The target was a DUF7674 family protein from Leptospira.

Target sequence: MSSDFILFDDTGSSDALSKVLIKTFPNFQIFLNDSIFIEKKTAITVHGVFAEFSHYFIENFQKLTEEQLTELLNFIEDSFQSKFSNLNNAVCTCFLENLNDDTILNKLEIFLGKRTREYLQNL

Starting minibinder sequence: GLSPEEEFEEFLEVRDRAKKKFEEILESDEDEEEKKRKVRRLRSFFSAAYHYVEFYFKEEGDKELEEEAEKIHDALKDEFDEVLA

The two are predicted to dock like this:
Amino acid sequence: MSSDFILFDDTGSSDALSKVLIKTFPNFQIFLNDSIFIEKKTAITVHGVFAEFSHYFIENFQKLTEEQLTELLNFIEDSFQSKFSNLNNAVCTCFLENLNDDTILNKLEIFLGKRTREYLQNL
Amino acid sequence: GLSPEEEFEEFLEVRDRAKKKFEEILESDEDEEEKKRKVRRLRSFFSAAYHYVEFYFKEEGDKELEEEAEKIHDALKDEFDEVLA
Repeated sequence: MSSDFILFDDTGSSDALSKVLIKTFPNFQIFLNDSIFIEKKTAITVHGVFAEFSHYFIENFQKLTEEQLTELLNFIEDSFQSKFSNLNNAVCTCFLENLNDDTILNKLEIFLGKRTREYLQNL
Repeated sequence: GLSPEEEFEEFLEVRDRAKKKFEEILESDEDEEEKKRKVRRLRSFFSAAYHYVEFYFKEEGDKELEEEAEKIHDALKDEFDEVLA
């Protein structure tokens, strides 16, 4: 079980998710703060966090380390067995389905867990 | 937590803001590629708002609200996709 999963609370809170992602990807904080689509009074969801993260991830992919990719894809794989079904739904619909770049998908192959790979193959 | 009807009303507000942002992007002075980049982010944002309420309505068994949210989502997504084609 990824240690980042332990930090995610029982409610699947978007604040907890943001903290998990920012811990592994510190520059994502700047990306979230600069969102023109999220006003300060608008509630953000785990779905919204992953949608914004998908754009950060794609734009910065060439700069990401193996450690960052390993931690992320382990977290994603754990979400398929998580009691937090809203988290896995957000991972699938708002992150994995946004990865439409074959170059990125090919490079991710070695980091994919079994359930993540099966999901991507069945898209 | 919000009731299904309150969540749906918030989704309508998100749709209205997304539509306004879309018009602002299209009317801006930015070049075509920057407009498309912003529209892709907006599409992802709106899709995320939709998937959240879709998941919530399925969990609550609110089939009517689920179907209405889908119609609203698909209509605006079609506008985004036309620009991105």

Every structure and binding outcome described here was predicted by computation, and none was measured.

## Variant 1

The first swap was Lys38Leu in the binder's second helix, where the lysine only grazed target Phe37. With this swap, predicted binding held steady. Leucine made the same marginal contact, which probably left its hydrophobicity unused. The starting design remained the parent sequence, the best design so far and the basis for the next variant.

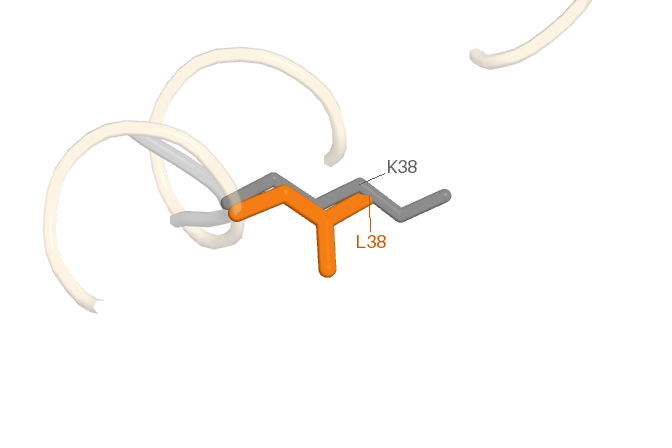
Lys38Leu, with the old side chain gray and the new one orange; target residues, blue in other close-ups, are too distant to be drawn. In every panel, a dashed line is a polar contact in that particular model; some don't hold up in repeat predictions, and the text doesn't count them.

## Variant 2

Arg17Asn+Lys21Leu changed the first helix, where the arginine brushed target Glu39 and Thr42, and the lysine brushed target Ile36 and Phe37. Predicted binding after these swaps was essentially unchanged, and neither was kept. Binder Leu21 settled against target Phe37, while the asparagine found no lasting partner. The effects may have been small or may have cancelled.

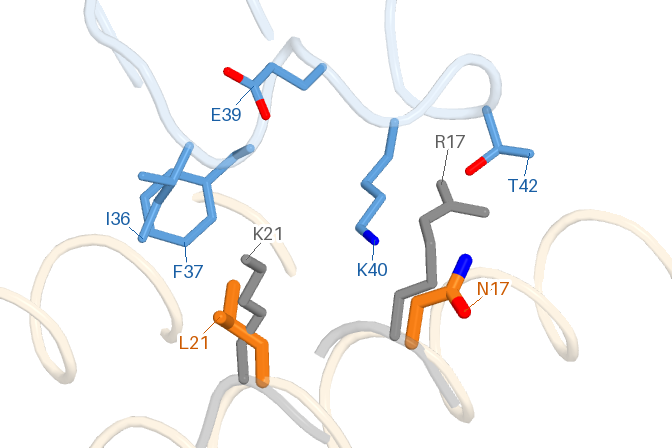
Arg17Asn+Lys21Leu beside target Ile36, Phe37, Glu39 and Thr42.

## Variant 3

Arg37Glu+Arg41Met replaced two arginines in the second helix. The first formed a salt bridge with target Glu59; the second formed one with target Glu52 and lay against target Phe31, Phe37 and His55. Introduced into this binder, the pair was a predicted setback and was dropped. The glutamate had no stable contact, and methionine retained only target His55. Losing both salt bridges and some aromatic packing was the likely cost, though the two swaps' shares could not be separated.

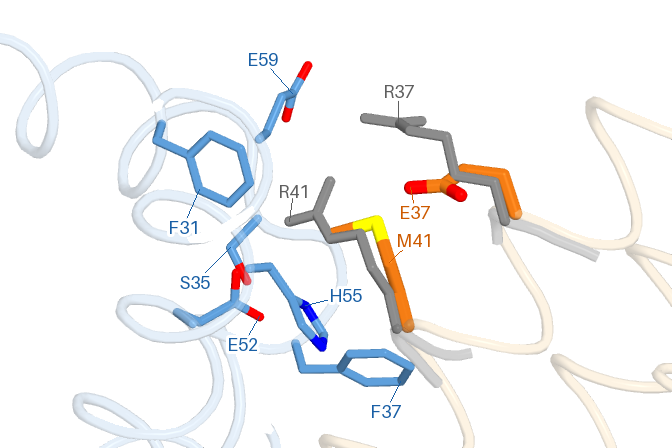
Arg37Glu+Arg41Met with target Phe31, Phe37, Glu52, His55 and Glu59.

## Variant 4

Tyr52Ser+Glu59Gln lay farther along the second helix. The tyrosine rested on target Thr45 and His47, whereas the binder's own Glu59 had no regular contact with the target. With these swaps, predicted binding improved, and both entered the parent sequence. Serine touched the same two residues as tyrosine, suggesting that a large ring was unnecessary, and glutamine just reached target Ser85. Less bulk or less negative charge near an acidic target could have helped, but the contacts did not settle which.

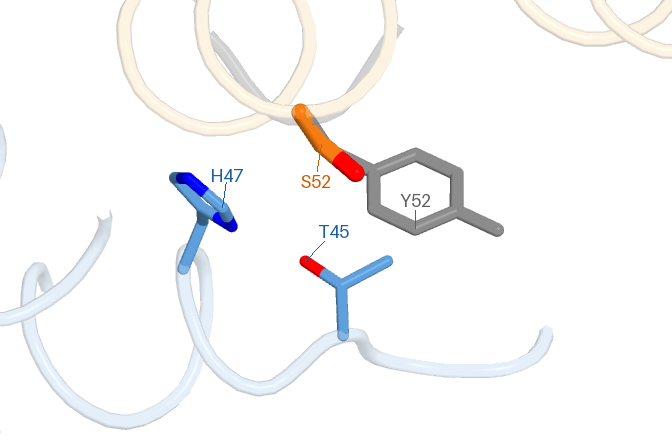
Tyr52Ser against target Thr45 and His47.

## Variant 5

Arg17Lys+Arg41Gln altered one arginine that now leaned on target Thr42 and another that paired with target Glu52 amid three aromatic rings. Modelled binding after the swaps was sharply reduced, and the parent sequence stood. Lysine gained a salt bridge with target Glu39, but glutamine held only target Phe37, and the bridge from binder Arg37 to target Glu59 also vanished. The new ion pair apparently could not replace the network around binder Arg41.

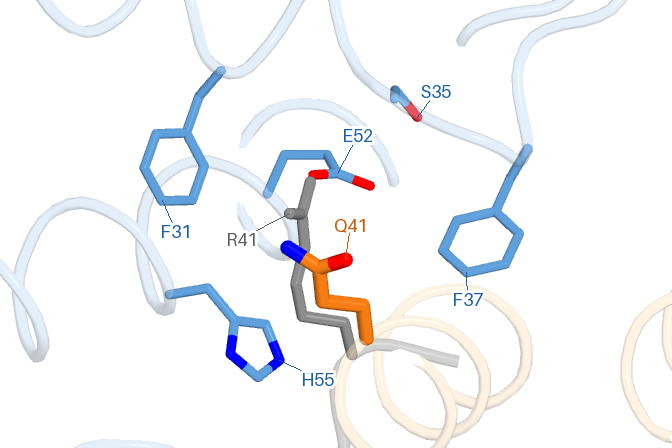
Arg41Gln among target Phe31, Phe37, Glu52 and His55.

## Variant 6

Lys38Leu+Leu42Asn replaced a lysine that skimmed target Ile36 and Phe37 and a leucine that sat against the same phenylalanine. In this binder, the pair was a predicted improvement, and both swaps were carried forward. Each position kept its partners, while binder Phe55 gained a contact with target Phe84. The earlier neutral result for Lys38Leu pointed toward the asparagine, although that test used a different parent sequence. A small shift in how the helix sat was one possible explanation.

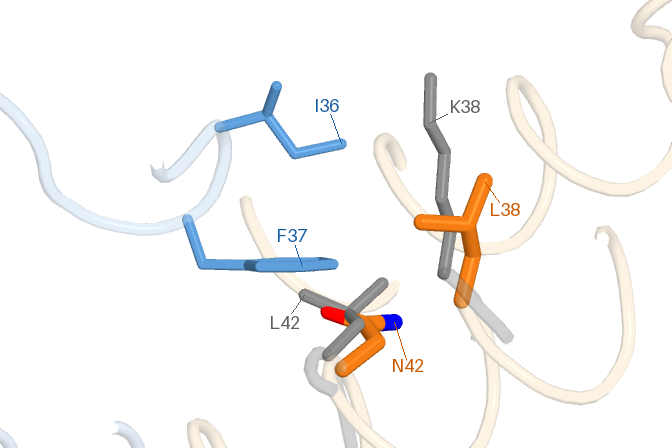
Lys38Leu+Leu42Asn near target Ile36 and Phe37.

## Variant 7

Ser44Asp changed a second-helix serine that touched target His55 and hydrogen-bonded to it. With this swap alone, computed binding improved, and aspartate joined the parent sequence. It made the same contacts, so the gain probably lay in their quality: a charged carboxylate can accept a stronger hydrogen bond from histidine than a hydroxyl can, especially if the ring is protonated.

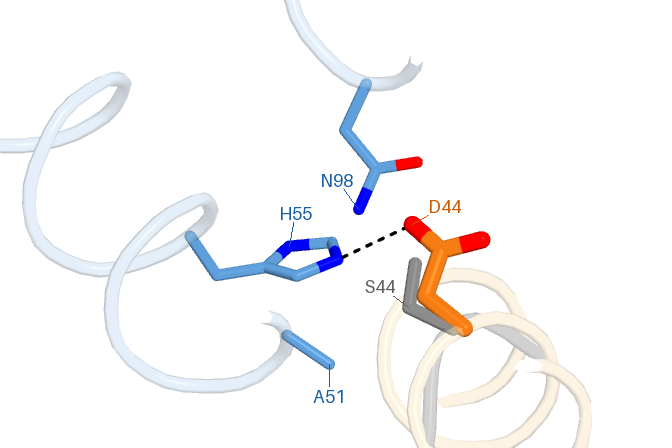
Ser44Asp with target Ala51, His55 and Asn98.

## Variant 8

Asp44Thr exchanged that partner of target His55 for a neutral, branched side chain. Predicted binding fell steeply afterward, so aspartate stayed. Threonine still hydrogen-bonded to the histidine and added a contact with target Ala51, so a hydrogen bond alone appeared insufficient. The lost charge probably mattered, and branching close to the backbone may also have suited the helix poorly.

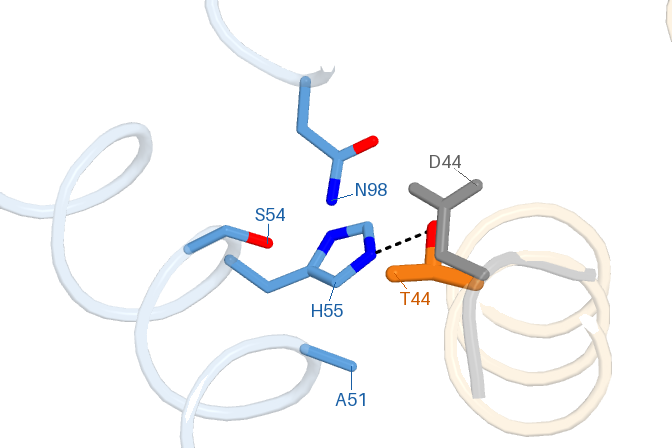
Asp44Thr with target Ala51, Ser54, His55 and Asn98.

## Variant 9

Asp44Asn+Phe45Leu changed the aspartate on target His55 and its neighbour, whose ring contacted target Phe37, Ile38, Gly48 and Glu52. Together they were a setback for modelled binding and were not retained. Asparagine kept the hydrogen bond and touched target Asn98, but leucine reached only target Phe37 and Glu52. Elsewhere, binder Ser52 picked up target Thr45, and binder His51 lost target Cys94. The missing charge, the missing ring or both could have been responsible.

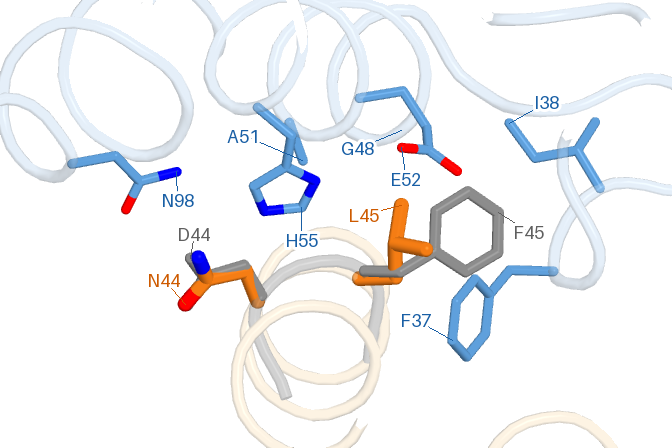
Asp44Asn+Phe45Leu facing target Phe37, Ile38, Gly48, Glu52, His55 and Asn98.

## Variant 10

Phe55Leu+Val83Ala replaced a second-helix ring lying across target Phe84, Ser85, Asn86 and Asn89, and a third-helix valine with no consistent target contact. With both swaps, predicted binding stayed about level, and the parent sequence was retained. Leucine kept only the two asparagines, and alanine remained out of contact. The ring's extra reach therefore seemed to contribute little.

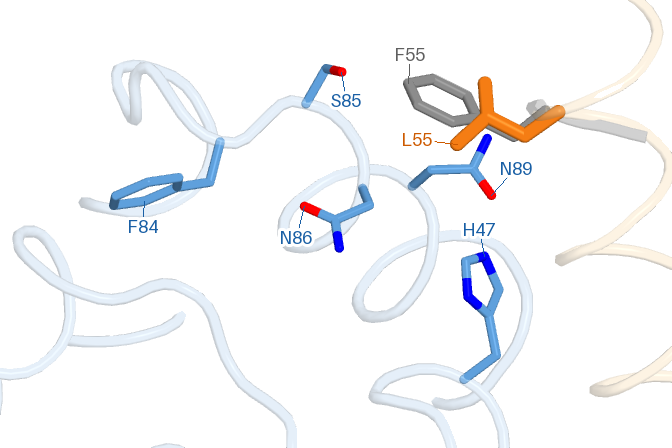
Phe55Leu beside target Phe84, Ser85, Asn86 and Asn89.

## Variant 11

Arg41Lys+Asn42Val changed two residues on target Phe37, the arginine also engaging target Phe31, Glu52 and His55. Computed binding after this pair was greatly reduced, and it was discarded. Lysine kept target His55 but bridged to target Glu59 in place of Glu52, while valine stayed on the phenylalanine at target position 37. Binder Lys21, Ile25 and Phe45 lost their respective contacts with target Ile36, Phe37 and Gly48. Positive charge alone seemed a poor substitute for arginine's flat guanidinium group, though valine may have shared the blame.

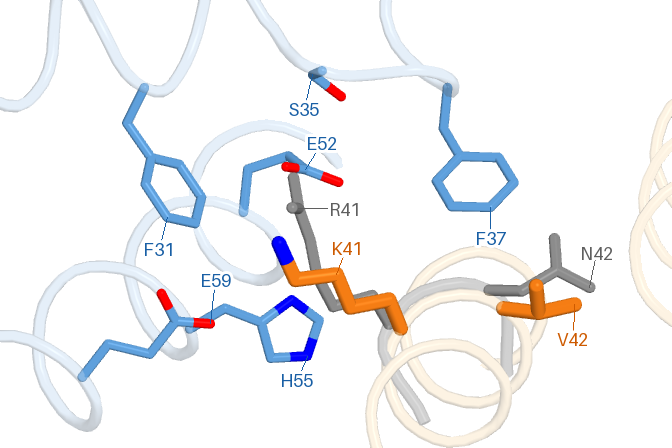
Arg41Lys+Asn42Val with target Phe31, Phe37, Glu52, His55 and Glu59.

## Variant 12

Lys21Arg+Asn42Ser replaced a lysine hydrogen-bonded to the backbone of target Ile36 and the asparagine on target Phe37. Introduced together, they set predicted binding back, and neither was adopted. Arginine preserved the hydrogen bond and added a salt bridge with target Glu39, while serine still met the phenylalanine. These contacts did not explain the decline.

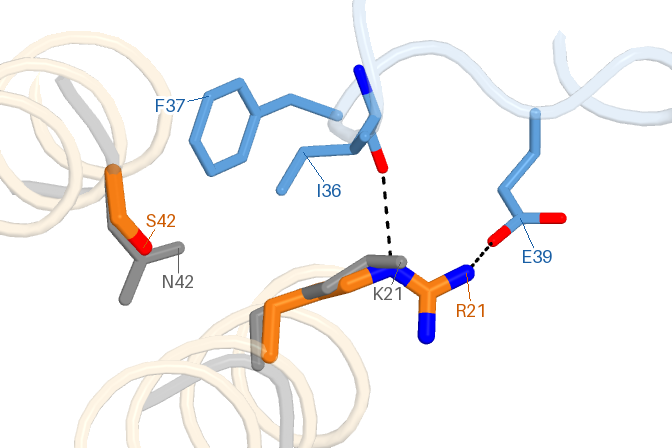
Lys21Arg+Asn42Ser near target Ile36, Phe37 and Glu39.

## Variant 13

Asn42Leu+His51Gln restored the original leucine beside target Phe37 and replaced a second-helix histidine resting on target Thr93 and Cys94. With these swaps, modelled binding weakened, leaving the parent sequence in place. Both positions kept their partners; binder Arg17 gained a hydrogen bond to target Thr42, and binder Ile25 lost target Phe37. The result fitted a preference for asparagine at binder position 42, but the glutamine could also have contributed.

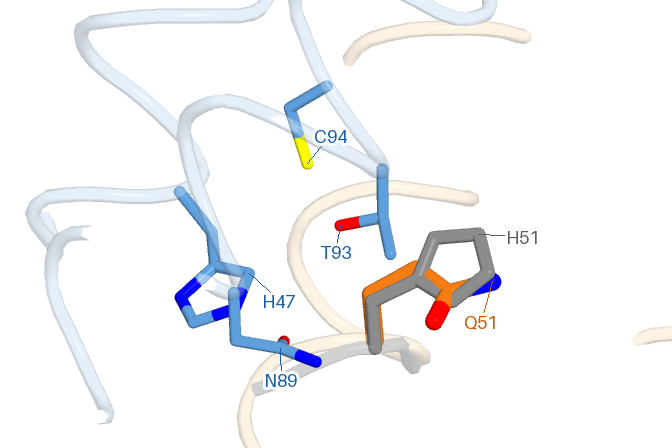
His51Gln with target His47, Asn89, Thr93 and Cys94.

## Variant 14

Ala48Asn+Ser52His enlarged two small second-helix residues that both touched target His47. Predicted binding afterward was much weaker, and the pair was rejected. Both kept that contact; asparagine added target Gly48 and Ala51, hydrogen-bonding to the glycine backbone, and histidine added target Thr45. However, binder Phe45 lost its contact with target Gly48. The extra bulk may have crowded a close-fitting surface and displaced better packing.

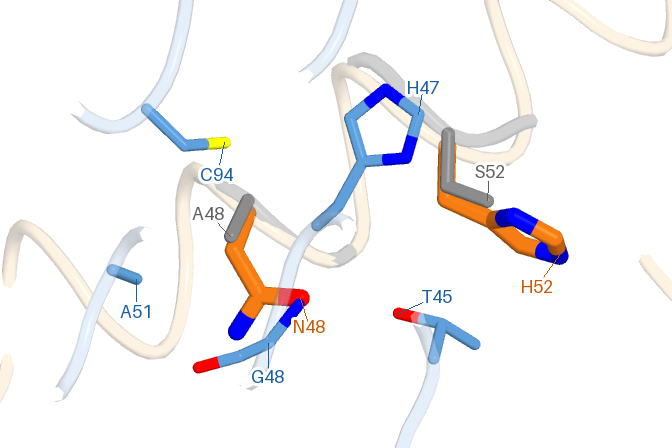
Ala48Asn+Ser52His against target Thr45, His47, Gly48 and Ala51.

## Variant 15

Arg37Lys+Ser52Asp changed the arginine paired with target Glu59 and the serine on target His47. In this binder, the combination was predicted to be neutral and was not carried forward. Lysine kept only a glancing contact with the glutamate, aspartate touched target Thr45 and His47, and binder Lys21 gained packing against target Ile36. Either the salt bridge was dispensable or the new contacts may have offset its loss.

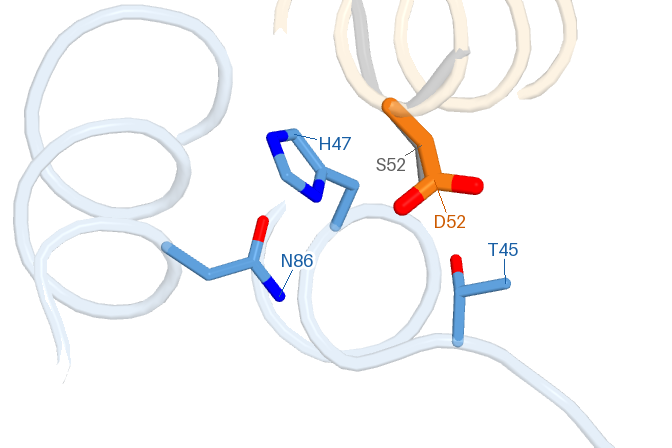
Ser52Asp beside target Thr45, His47 and Asn86.

## Variant 16

Phe45Met+Ala48Lys replaced the ring spanning target Phe37, Ile38, Gly48 and Glu52 and the alanine on target His47. With this pair, predicted binding weakened severely, and the parent sequence stood. The binder could not be placed reliably on the target, so no new contacts could be assigned. Losing the ring while putting a long, charged chain in a methyl group's place was a plausible cause.

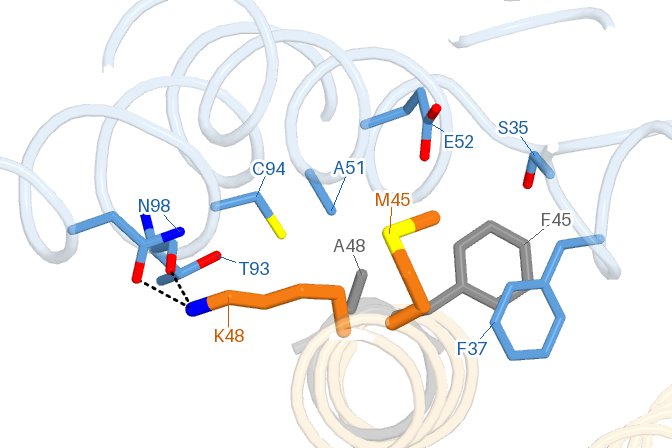
Phe45Met+Ala48Lys with target Phe37, Ala51, Glu52, Thr93 and Cys94.

## Variant 17

Leu38Tyr+Phe45Leu changed a leucine now resting on target Phe37 and the ring that contacted target Phe37, Ile38, Gly48 and Glu52. Modelled binding after these swaps was far weaker, and neither was kept. Tyrosine reached target Ile36 as well as Phe37, and binder Arg41 gained a hydrogen bond to target Ser35. The new leucine missed target Ile38, however, and binder Arg17 and His51 lost target Glu39 and Cys94, respectively. This again suggested a need for the ring at binder position 45, although the tyrosine's effect was not isolated.

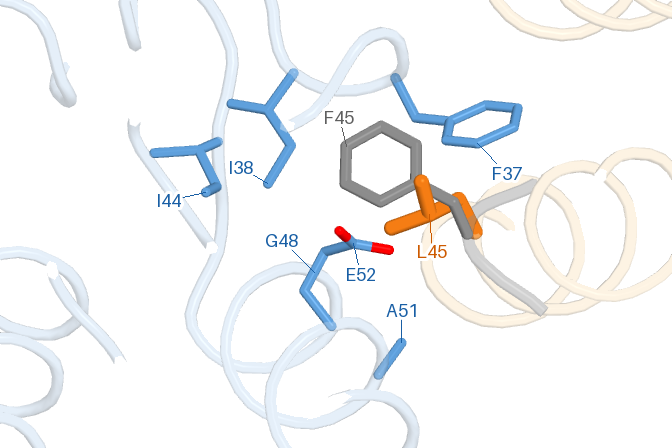
Phe45Leu among target Phe37, Ile38, Gly48 and Glu52.

## The final design

The best design was variant 7, carrying Lys38Leu+Leu42Asn+Ser44Asp+Tyr52Ser+Glu59Gln. Its predicted binding was far better than the starting design's, and its interface was modelled with confidence.

Final sequence: GLSPEEEFEEFLEVRDRAKKKFEEILESDEDEEEKKRLVRRNRDFFSAAYHSVEFYFKQEGDKELEEEAEKIHDALKDEFDEVLA

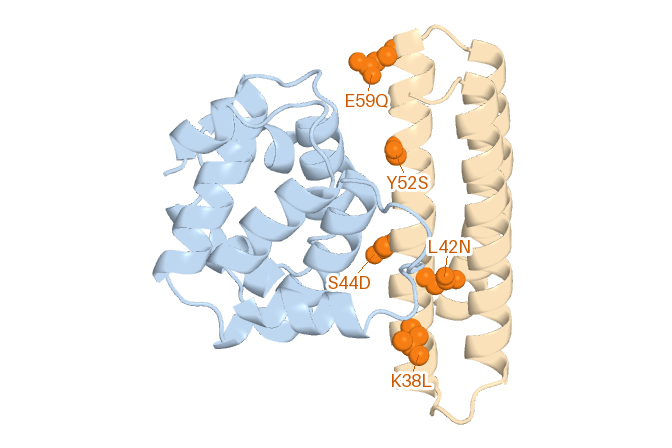
The whole final complex, with the target pale blue, the binder pale orange and the side chains that differ from the start as orange spheres.

The predictions favored an interface carried by the binder's second helix, centred on Arg41, Asp44 and Phe45. The clearest evidence, from single swaps, was for a carboxylate at binder position 44 facing target His55. Paired swaps supported arginine at 41, bridging to target Glu52 among aromatic rings, and phenylalanine at 45, covering target Phe37, Ile38 and Gly48. They also pointed to asparagine at binder position 42 and a small residue at 48, with thinner support for histidine at 51.

Binder positions 37, 38, 52 and 55 appeared more tolerant, each accepting at least one alternative with no predicted loss. The changes to avoid, on these predictions, were threonine at binder position 44 and combinations that replaced Arg41, Asn42 or Phe45 or enlarged Ala48. Extra hydrogen bonds and salt bridges did not rescue predicted binding when those central side chains were changed.